# Nanobody design against an AlpA family transcriptional regulator

The site on this AlpA family transcriptional regulator mixes oily side chains with acidic ones and exposed backbone. The chemical problem is to cover such a surface while replacing the hydrogen bonds its polar groups would otherwise make with water. Every structure and binding verdict here comes from computation rather than experiment.

Target sequence: MDAREIDTNEFAQEPSEQLLELPAVIKATGIKKTKIYEGIKDGTFPAPAKVGRASRWPASEVQAWVREQKNARTTAAPRERPLSYNRSVQHA

Starting nanobody: QVKLEESGGGLVQAGRSLRLSCAASEHLNSFRAMGWFRQAPGKERESVAVIKVFLGETSYADSVKGRFTISRDNAKKTLYLQMNSLKPEDTAVYYCAALGRGSTEFDSWGQGTQVTVSS

Modelled complex:
Amino acid sequence: MDAREIDTNEFAQEPSEQLLELPAVIKATGIKKTKIYEGIKDGTFPAPAKVGRASRWPASEVQAWVREQKNARTTAAPRERPLSYNRSVQHA
Amino acid sequence: QVKLEESGGGLVQAGRSLRLSCAASEHLNSFRAMGWFRQAPGKERESVAVIKVFLGETSYADSVKGRFTISRDNAKKTLYLQMNSLKPEDTAVYYCAALGRGSTEFDSWGQGTQVTVSS
């Protein structure tokens, strides 16, 4: 009855999300395969989804990593970027 | 094998606060999303709050918006739920859950922690 539930299926699906293969990830990030996998292992780079033997990365997460590298260079801003949150926050 | 363990539940008076923790056996960025769910006696389990772990995007059930905050600490591999202004209606077993990358549903679950809010 009550329950403006979160639509966890839509939240989980990301139906407009591009999935990138490793070469596209390397091109987008400018770092090599070994650095990517070191980051996955230590939790600083997004882990891929497995599609059969292929690894695929959500493009939005790769771009968020890239933006985080830029933000770390420019300022220790006391708050997060509004565009990131405002555009991506799901409404309940 | 992924393990999730909740803690921080208990008995608390209405209007007070609790913080729940969920310790994961692996780095949180290995999941696409994590969340808190709850089940009150005689009711179906419902979602409370969800976060896309790497992106930081959050979503909340209407009944908890403005009162509950989901967050995580990647270094500690821990997900949190800060529950403020608790109401008797928040009484439930609270579960931590994770959405694996490549999954279409939350597929890792903790065993739950009881939160009881007395009036």

Numbering runs sequentially along each chain, without an antibody scheme. All edits are in the binder, and each candidate is built on and compared with the running best, initially the starting nanobody.

1. N29D/V50S: good idea or bad idea for binding? Bad idea; predicted binding drops. Binder Asn29 originally hydrogen-bonds to the backbone of target Gly43, while binder Val50 rests against target Ile6 and Phe11. The candidate has no reliable pose, but serine probably suits that oily patch poorly, and aspartate's side chain cannot donate a hydrogen bond.

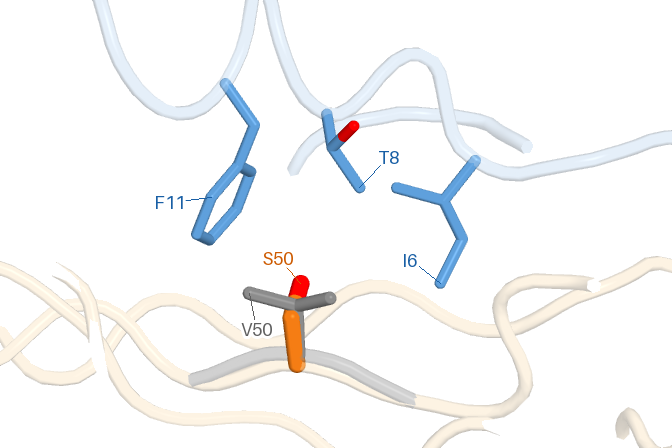
V50S overlaid on the earlier pose near target Ile6, Thr8 and Phe11, with the old side chain gray, the new one orange and target residues blue. These views use one predicted model apiece and draw its polar contacts as dashes; some don't hold up in repeat predictions, and the text doesn't count them.

2. Is binding worse or better with R32K/F54W? Far better, by prediction, and this becomes the running best. Binder Lys32 keeps arginine's hydrogen bond to the target's Ala12 backbone but loses the salt bridge to Glu14. In CDR2, Trp54 retains phenylalanine's contacts with target Pro46, Glu61 and Trp65, trades Ala64 for Thr44 and Phe45, and hydrogen-bonds to the Glu61 backbone. Binder Asn29 also shifts its hydrogen bonding from target Gly43 to Ile40 and Phe45. Tryptophan's broader ring and NH donor plausibly help, though neither edit is tested alone.

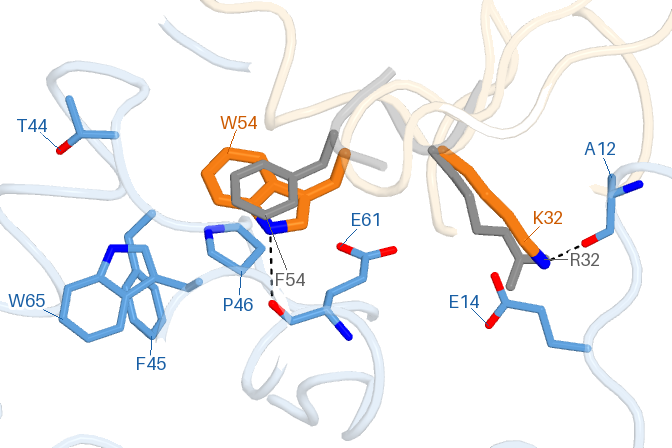
R32K/F54W with target Ala12, Glu14, Phe45, Pro46, Glu61 and Trp65.

3. How is binding affected by T58F/F106Q? Very negatively, in the prediction. Binder Thr58 only grazes target Phe11, whereas Phe106 in CDR3 lies against target Thr8. No dependable placement emerges after the edits; replacing that ring with a polar amide may remove useful packing.

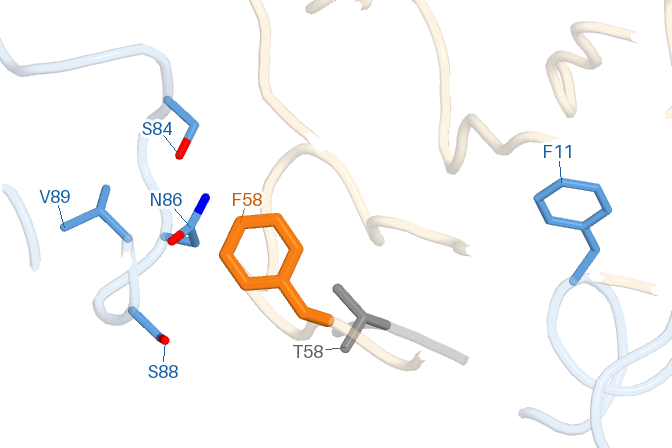
T58F with target Phe11, Ser84, Asn86, Ser88 and Val89.

4. What does L55Y/L99P do to binding? It greatly weakens predicted binding. Binder Leu55 normally meets target Ser60 and Glu61, and binder Leu99 meets target Ala12. The new contacts are uncertain, but tyrosine could crowd its neighbors and proline could distort the base of CDR3.

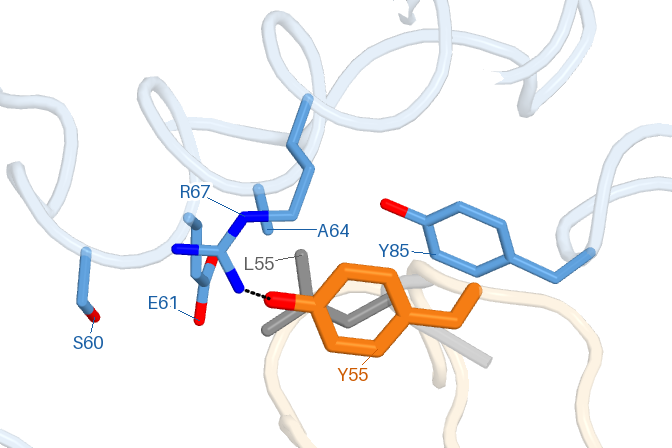
L55Y with target Ser60, Glu61, Ala64, Arg67 and Tyr85.

5. Is I51K/S59Y a good or bad idea? Bad; expected affinity falls sharply, with no convincing pose. In CDR2, Ile51 scarcely reaches target Phe11, while Ser59 sits against it. Isoleucine may support the nanobody's own core, where a charge would be costly, and tyrosine may need more room than serine leaves.

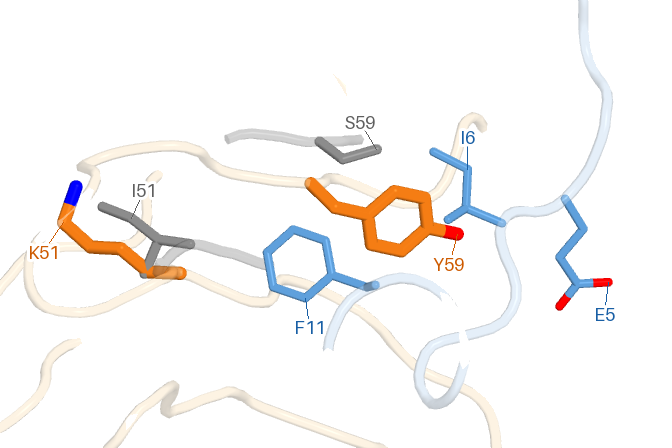
I51K/S59Y with target Glu5, Ile6 and Phe11.

6. Is binding worse or better with S30A/L55I? Neither; predicted binding is about the same, so the running best stays. Binder position 30 skims target Ala47 either way, and binder Ile55 preserves leucine's contacts with target Ser60 and Glu61, as seems reasonable for a similarly sized hydrocarbon. Binder Lys32 loses its packing against target Ala12 and Glu14 without evident net cost.

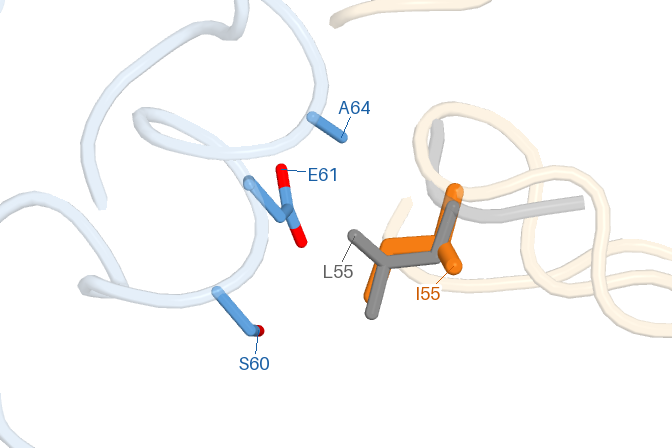
L55I with target Ser60, Glu61 and Ala64.

7. How does I51L/K52A affect binding? Negatively, by a wide computed margin. Binder Lys52 leans on target Phe11, which binder Ile51 hardly touches. The candidate cannot be placed reliably, but alanine lacks the long carbon chain that lysine lays against the ring, and leucine might reshape the support beneath CDR2.

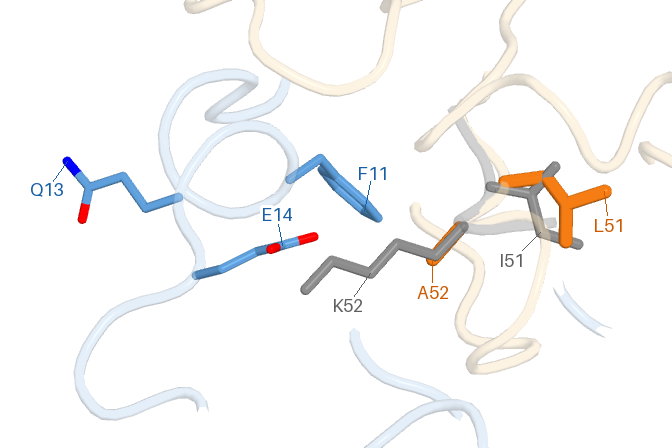
I51L/K52A with target Phe11, Gln13 and Glu14.

8. What does V50T/I51E do to binding? It severely weakens modelled binding and leaves the pose unresolved. Threonine resembles binder Val50 in shape but would bring a hydroxyl to the target's oily Ile6 and Phe11. Binder Ile51 has little target contact, so any harm from glutamate may arise within the nanobody's fold.

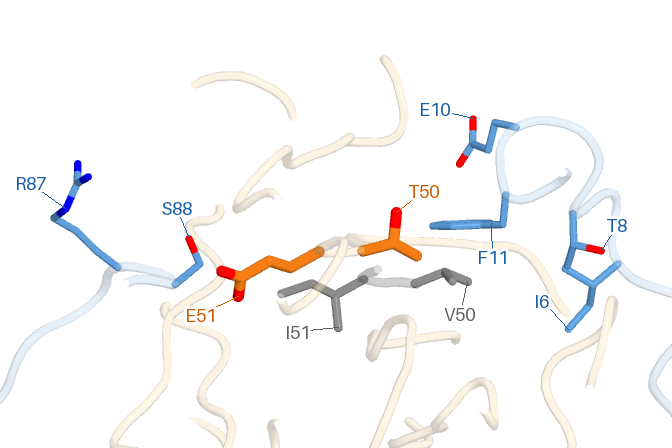
V50T/I51E with target Ile6, Thr8, Glu10 and Phe11.

9. K52R/T58E: good idea or bad? Bad; predicted binding drops steeply. Beforehand, binder Lys52 presses on target Phe11 and binder Thr58 just brushes it; afterward, no trustworthy pose appears. Arginine keeps the charge but its broad tip may fit poorly, while glutamate could be repelled by this acidic stretch of target.

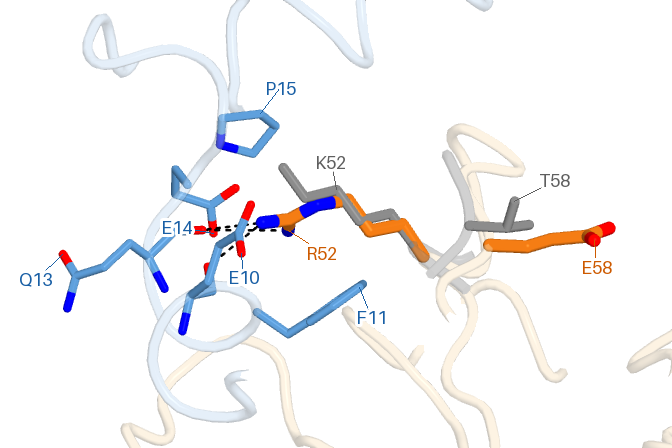
K52R/T58E with target Glu10, Phe11, Gln13 and Glu14.

10. Is binding worse or better with H27N/L55T? Much worse, as computed. His27 in CDR1 hydrogen-bonds to the target backbone at Lys41 and Asp42 and covers Asp42 and Gly43; binder Leu55 touches target Ser60 and Glu61. The smaller replacements may fall short of these partners, though their placement is uncertain.

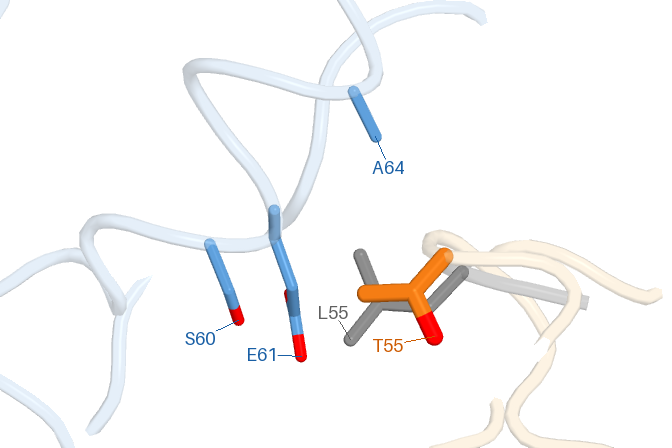
L55T with target Ser60, Glu61 and Ala64.

11. How is binding affected by N29D/A33L? Very negatively, the prediction says, with no settled pose. Binder Asn29 hydrogen-bonds to the backbone of target Ile40 and Phe45, while binder Ala33 only just reaches target Phe11. Both candidates containing Asp29 fare worse, suggesting that the amide donor matters, but this pair cannot reveal what Leu33 contributes.

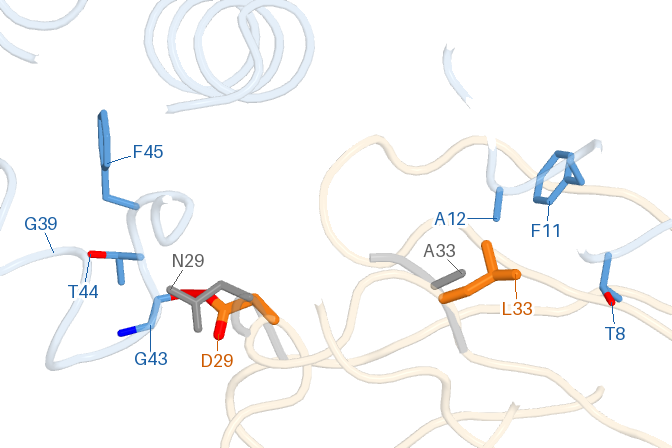
N29D/A33L with target Phe11, Ala12, Gly43 and Phe45.

12. What does N29L/F106Y do to binding? It sharply weakens expected binding. Leucine's side chain cannot reproduce the hydrogen bonds from binder Asn29 to the target backbone, and tyrosine adds a hydroxyl to the ring that meets target Thr8. Without a credible pose, either change could be responsible.

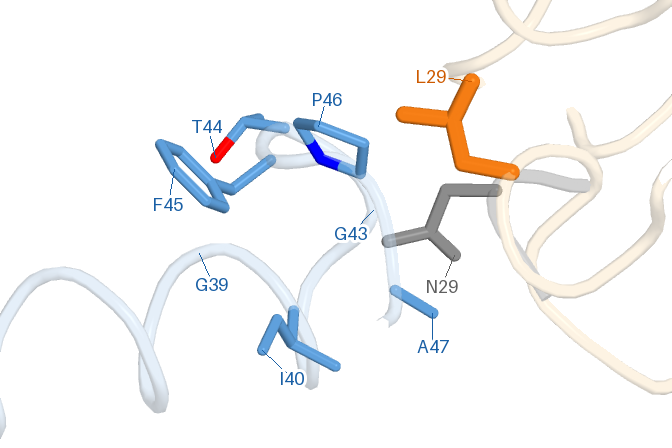
N29L overlaid on the earlier pose near target Ile40, Gly43, Phe45 and Ala47.

13. Is W54R/S59T a good or bad idea? Bad; modelled affinity plunges, and the new contacts are unclear. Flexible, charged arginine probably cannot replace the broad face of binder Trp54 against target Phe45, Pro46 and Trp65, even with acidic Glu61 nearby. S59T also adds a methyl group where serine meets target Phe11.

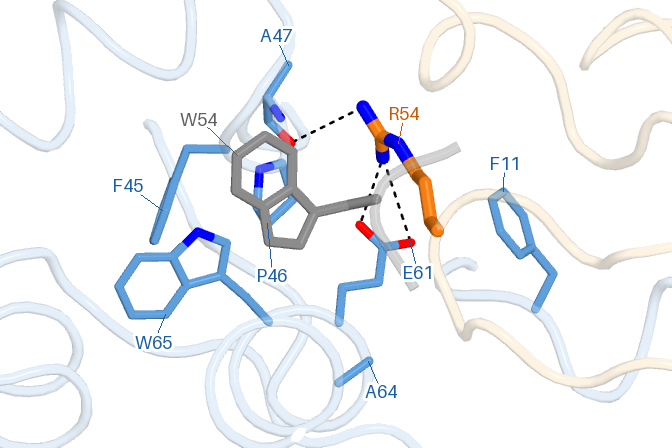
W54R with target Phe45, Pro46, Glu61 and Trp65.

14. Is binding worse or better with S30R/T104N? Better, by prediction, and both edits join the running best. Arg30 in CDR1 merely grazes target Ala47, and Asn104 in CDR3 merely grazes target Asn9, just like the residues they replace. The contacts do not explain the gain.

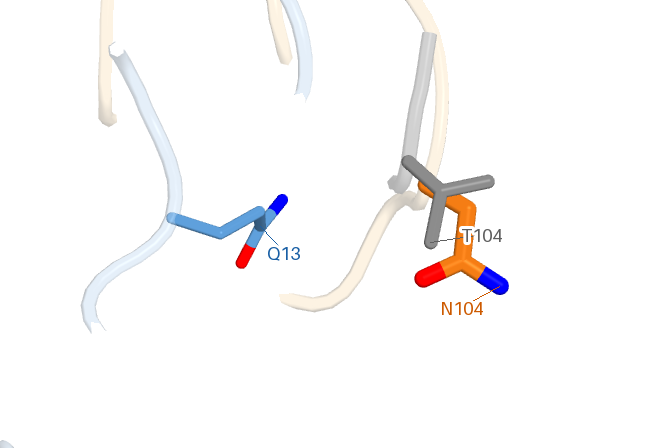
T104N with target Gln13.

15. How does K32N/A33L affect binding? Positively, as modelled, making this the running best. Binder Asn32 gives up lysine's hydrogen bond and packing at target Ala12, but binder Leu33 covers target Phe11 and Ala12, where alanine has no consistent contact. Binder Phe37 and Leu99 lose touch with target Thr8 and Ala12, respectively. The added hydrophobic cover may outweigh these losses, and its acceptance here points toward N29D as the trouble in candidate 11.

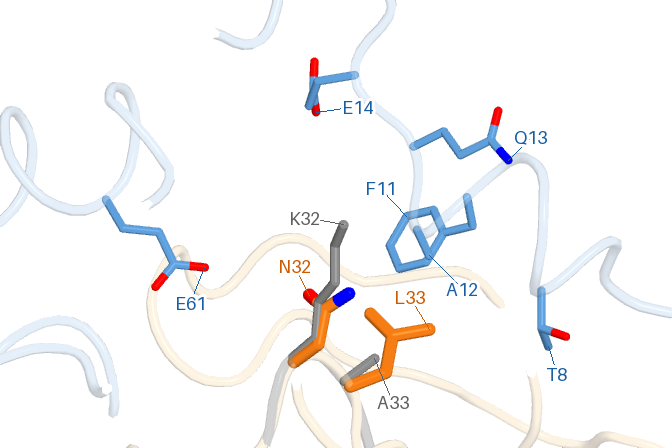
K32N/A33L with target Thr8, Phe11, Ala12 and Glu14.

16. What does V50A/R101Y do to binding? It greatly weakens predicted binding. Binder Ala50 keeps target Phe11 but loses Ile6, which binder Ser59 now touches. In CDR3, Tyr101 still lies against target Ala47 and Ala49, but loses arginine's hydrogen bond to the Ala47 backbone and replaces the Glu61 salt bridge with packing and a hydrogen bond. Reduced hydrophobic contact and lost charge pairing may both contribute.

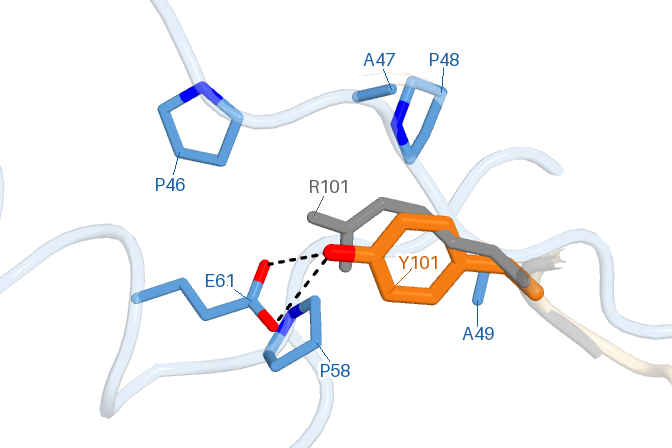
R101Y with target Ala47, Ala49 and Glu61.

17. L33A/W54F: good idea or bad? Bad; computed binding falls a long way on restoring these starting residues. Binder Ala33 touches target Phe11 but not Ala12. Binder Phe54 swaps target Thr44 for Ala64 and loses the Glu61 backbone hydrogen bond. Elsewhere, binder His27 and Asn32 gain hydrogen bonds to the target backbone while binder Lys52 loses its own. The result suggests that Leu33, Trp54 or both matter.

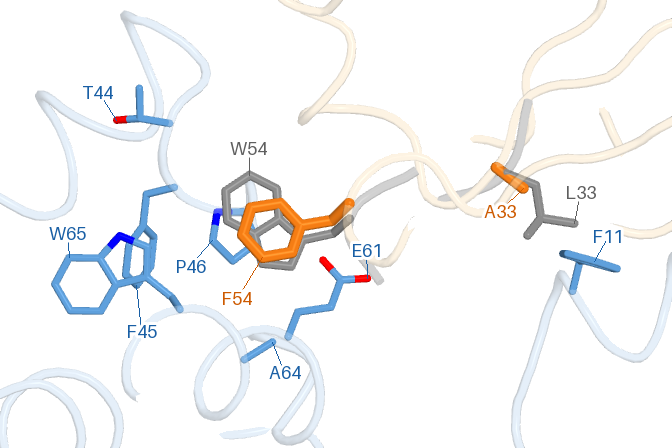
L33A/W54F with target Phe11, Thr44, Pro46, Glu61 and Trp65.

18. Is binding worse or better with V50L/R101D? Far worse, in the prediction, with no reliable arrangement. Replacing binder Arg101 with aspartate would turn attraction to target Glu61 into repulsion, and leucine may overfill the space binder Val50 occupies beside target Ile6 and Phe11.

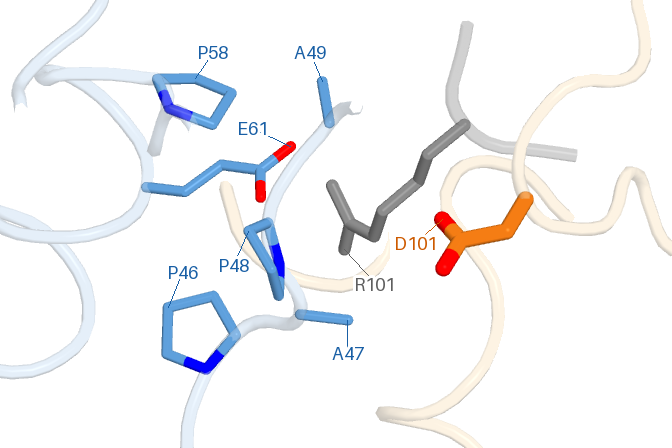
R101D with target Ala47, Ala49 and Glu61.

The overall best is candidate 15, which carries S30R/R32N/A33L/F54W/T104N relative to the start. It is predicted to bind far better than the starting nanobody, with moderate confidence in the modelled interface.

Final sequence: QVKLEESGGGLVQAGRSLRLSCAASEHLNRFNLMGWFRQAPGKERESVAVIKVWLGETSYADSVKGRFTISRDNAKKTLYLQMNSLKPEDTAVYYCAALGRGSNEFDSWGQGTQVTVSS

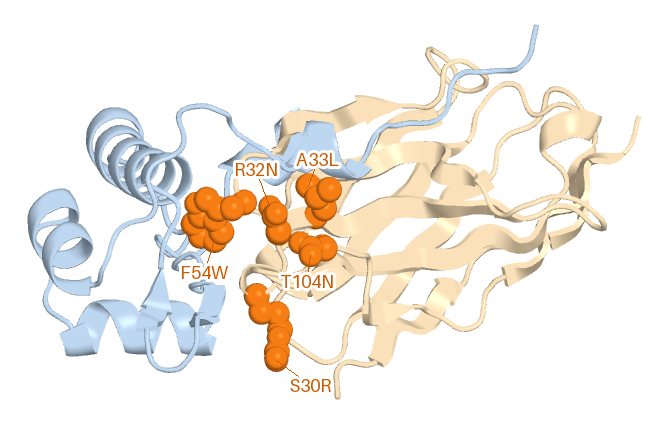
The final complex, with the target pale blue, the binder pale orange and side chains that differ from the start as orange spheres.

The predictions favor hydrophobic cover over target Ile6, Phe11 and Ala12, supplied by binder Leu33, Val50 and the carbon chain of Lys52, whose charge pairs with target Glu14. Around target Phe45, Pro46, Glu61 and Trp65, they favor a broad aromatic hydrogen-bond donor, binder Trp54, with leucine or isoleucine beside it at 55.

Among polar residues, they favor the amide of binder Asn29 against the target backbone and positive Arg101 opposite target Glu61. The best design also keeps binder His27 on target Asp42 and Gly43, binder Phe106 on target Thr8, and framework Ser47 and Asp62 on target Ile6 and Arg4, respectively.

The predictions discourage changing size or polarity at binder position 50, placing charge at 51, or replacing Asn29, Lys52, Trp54, Arg101 or Phe106. Because every candidate combines edits, each single-position preference remains an inference.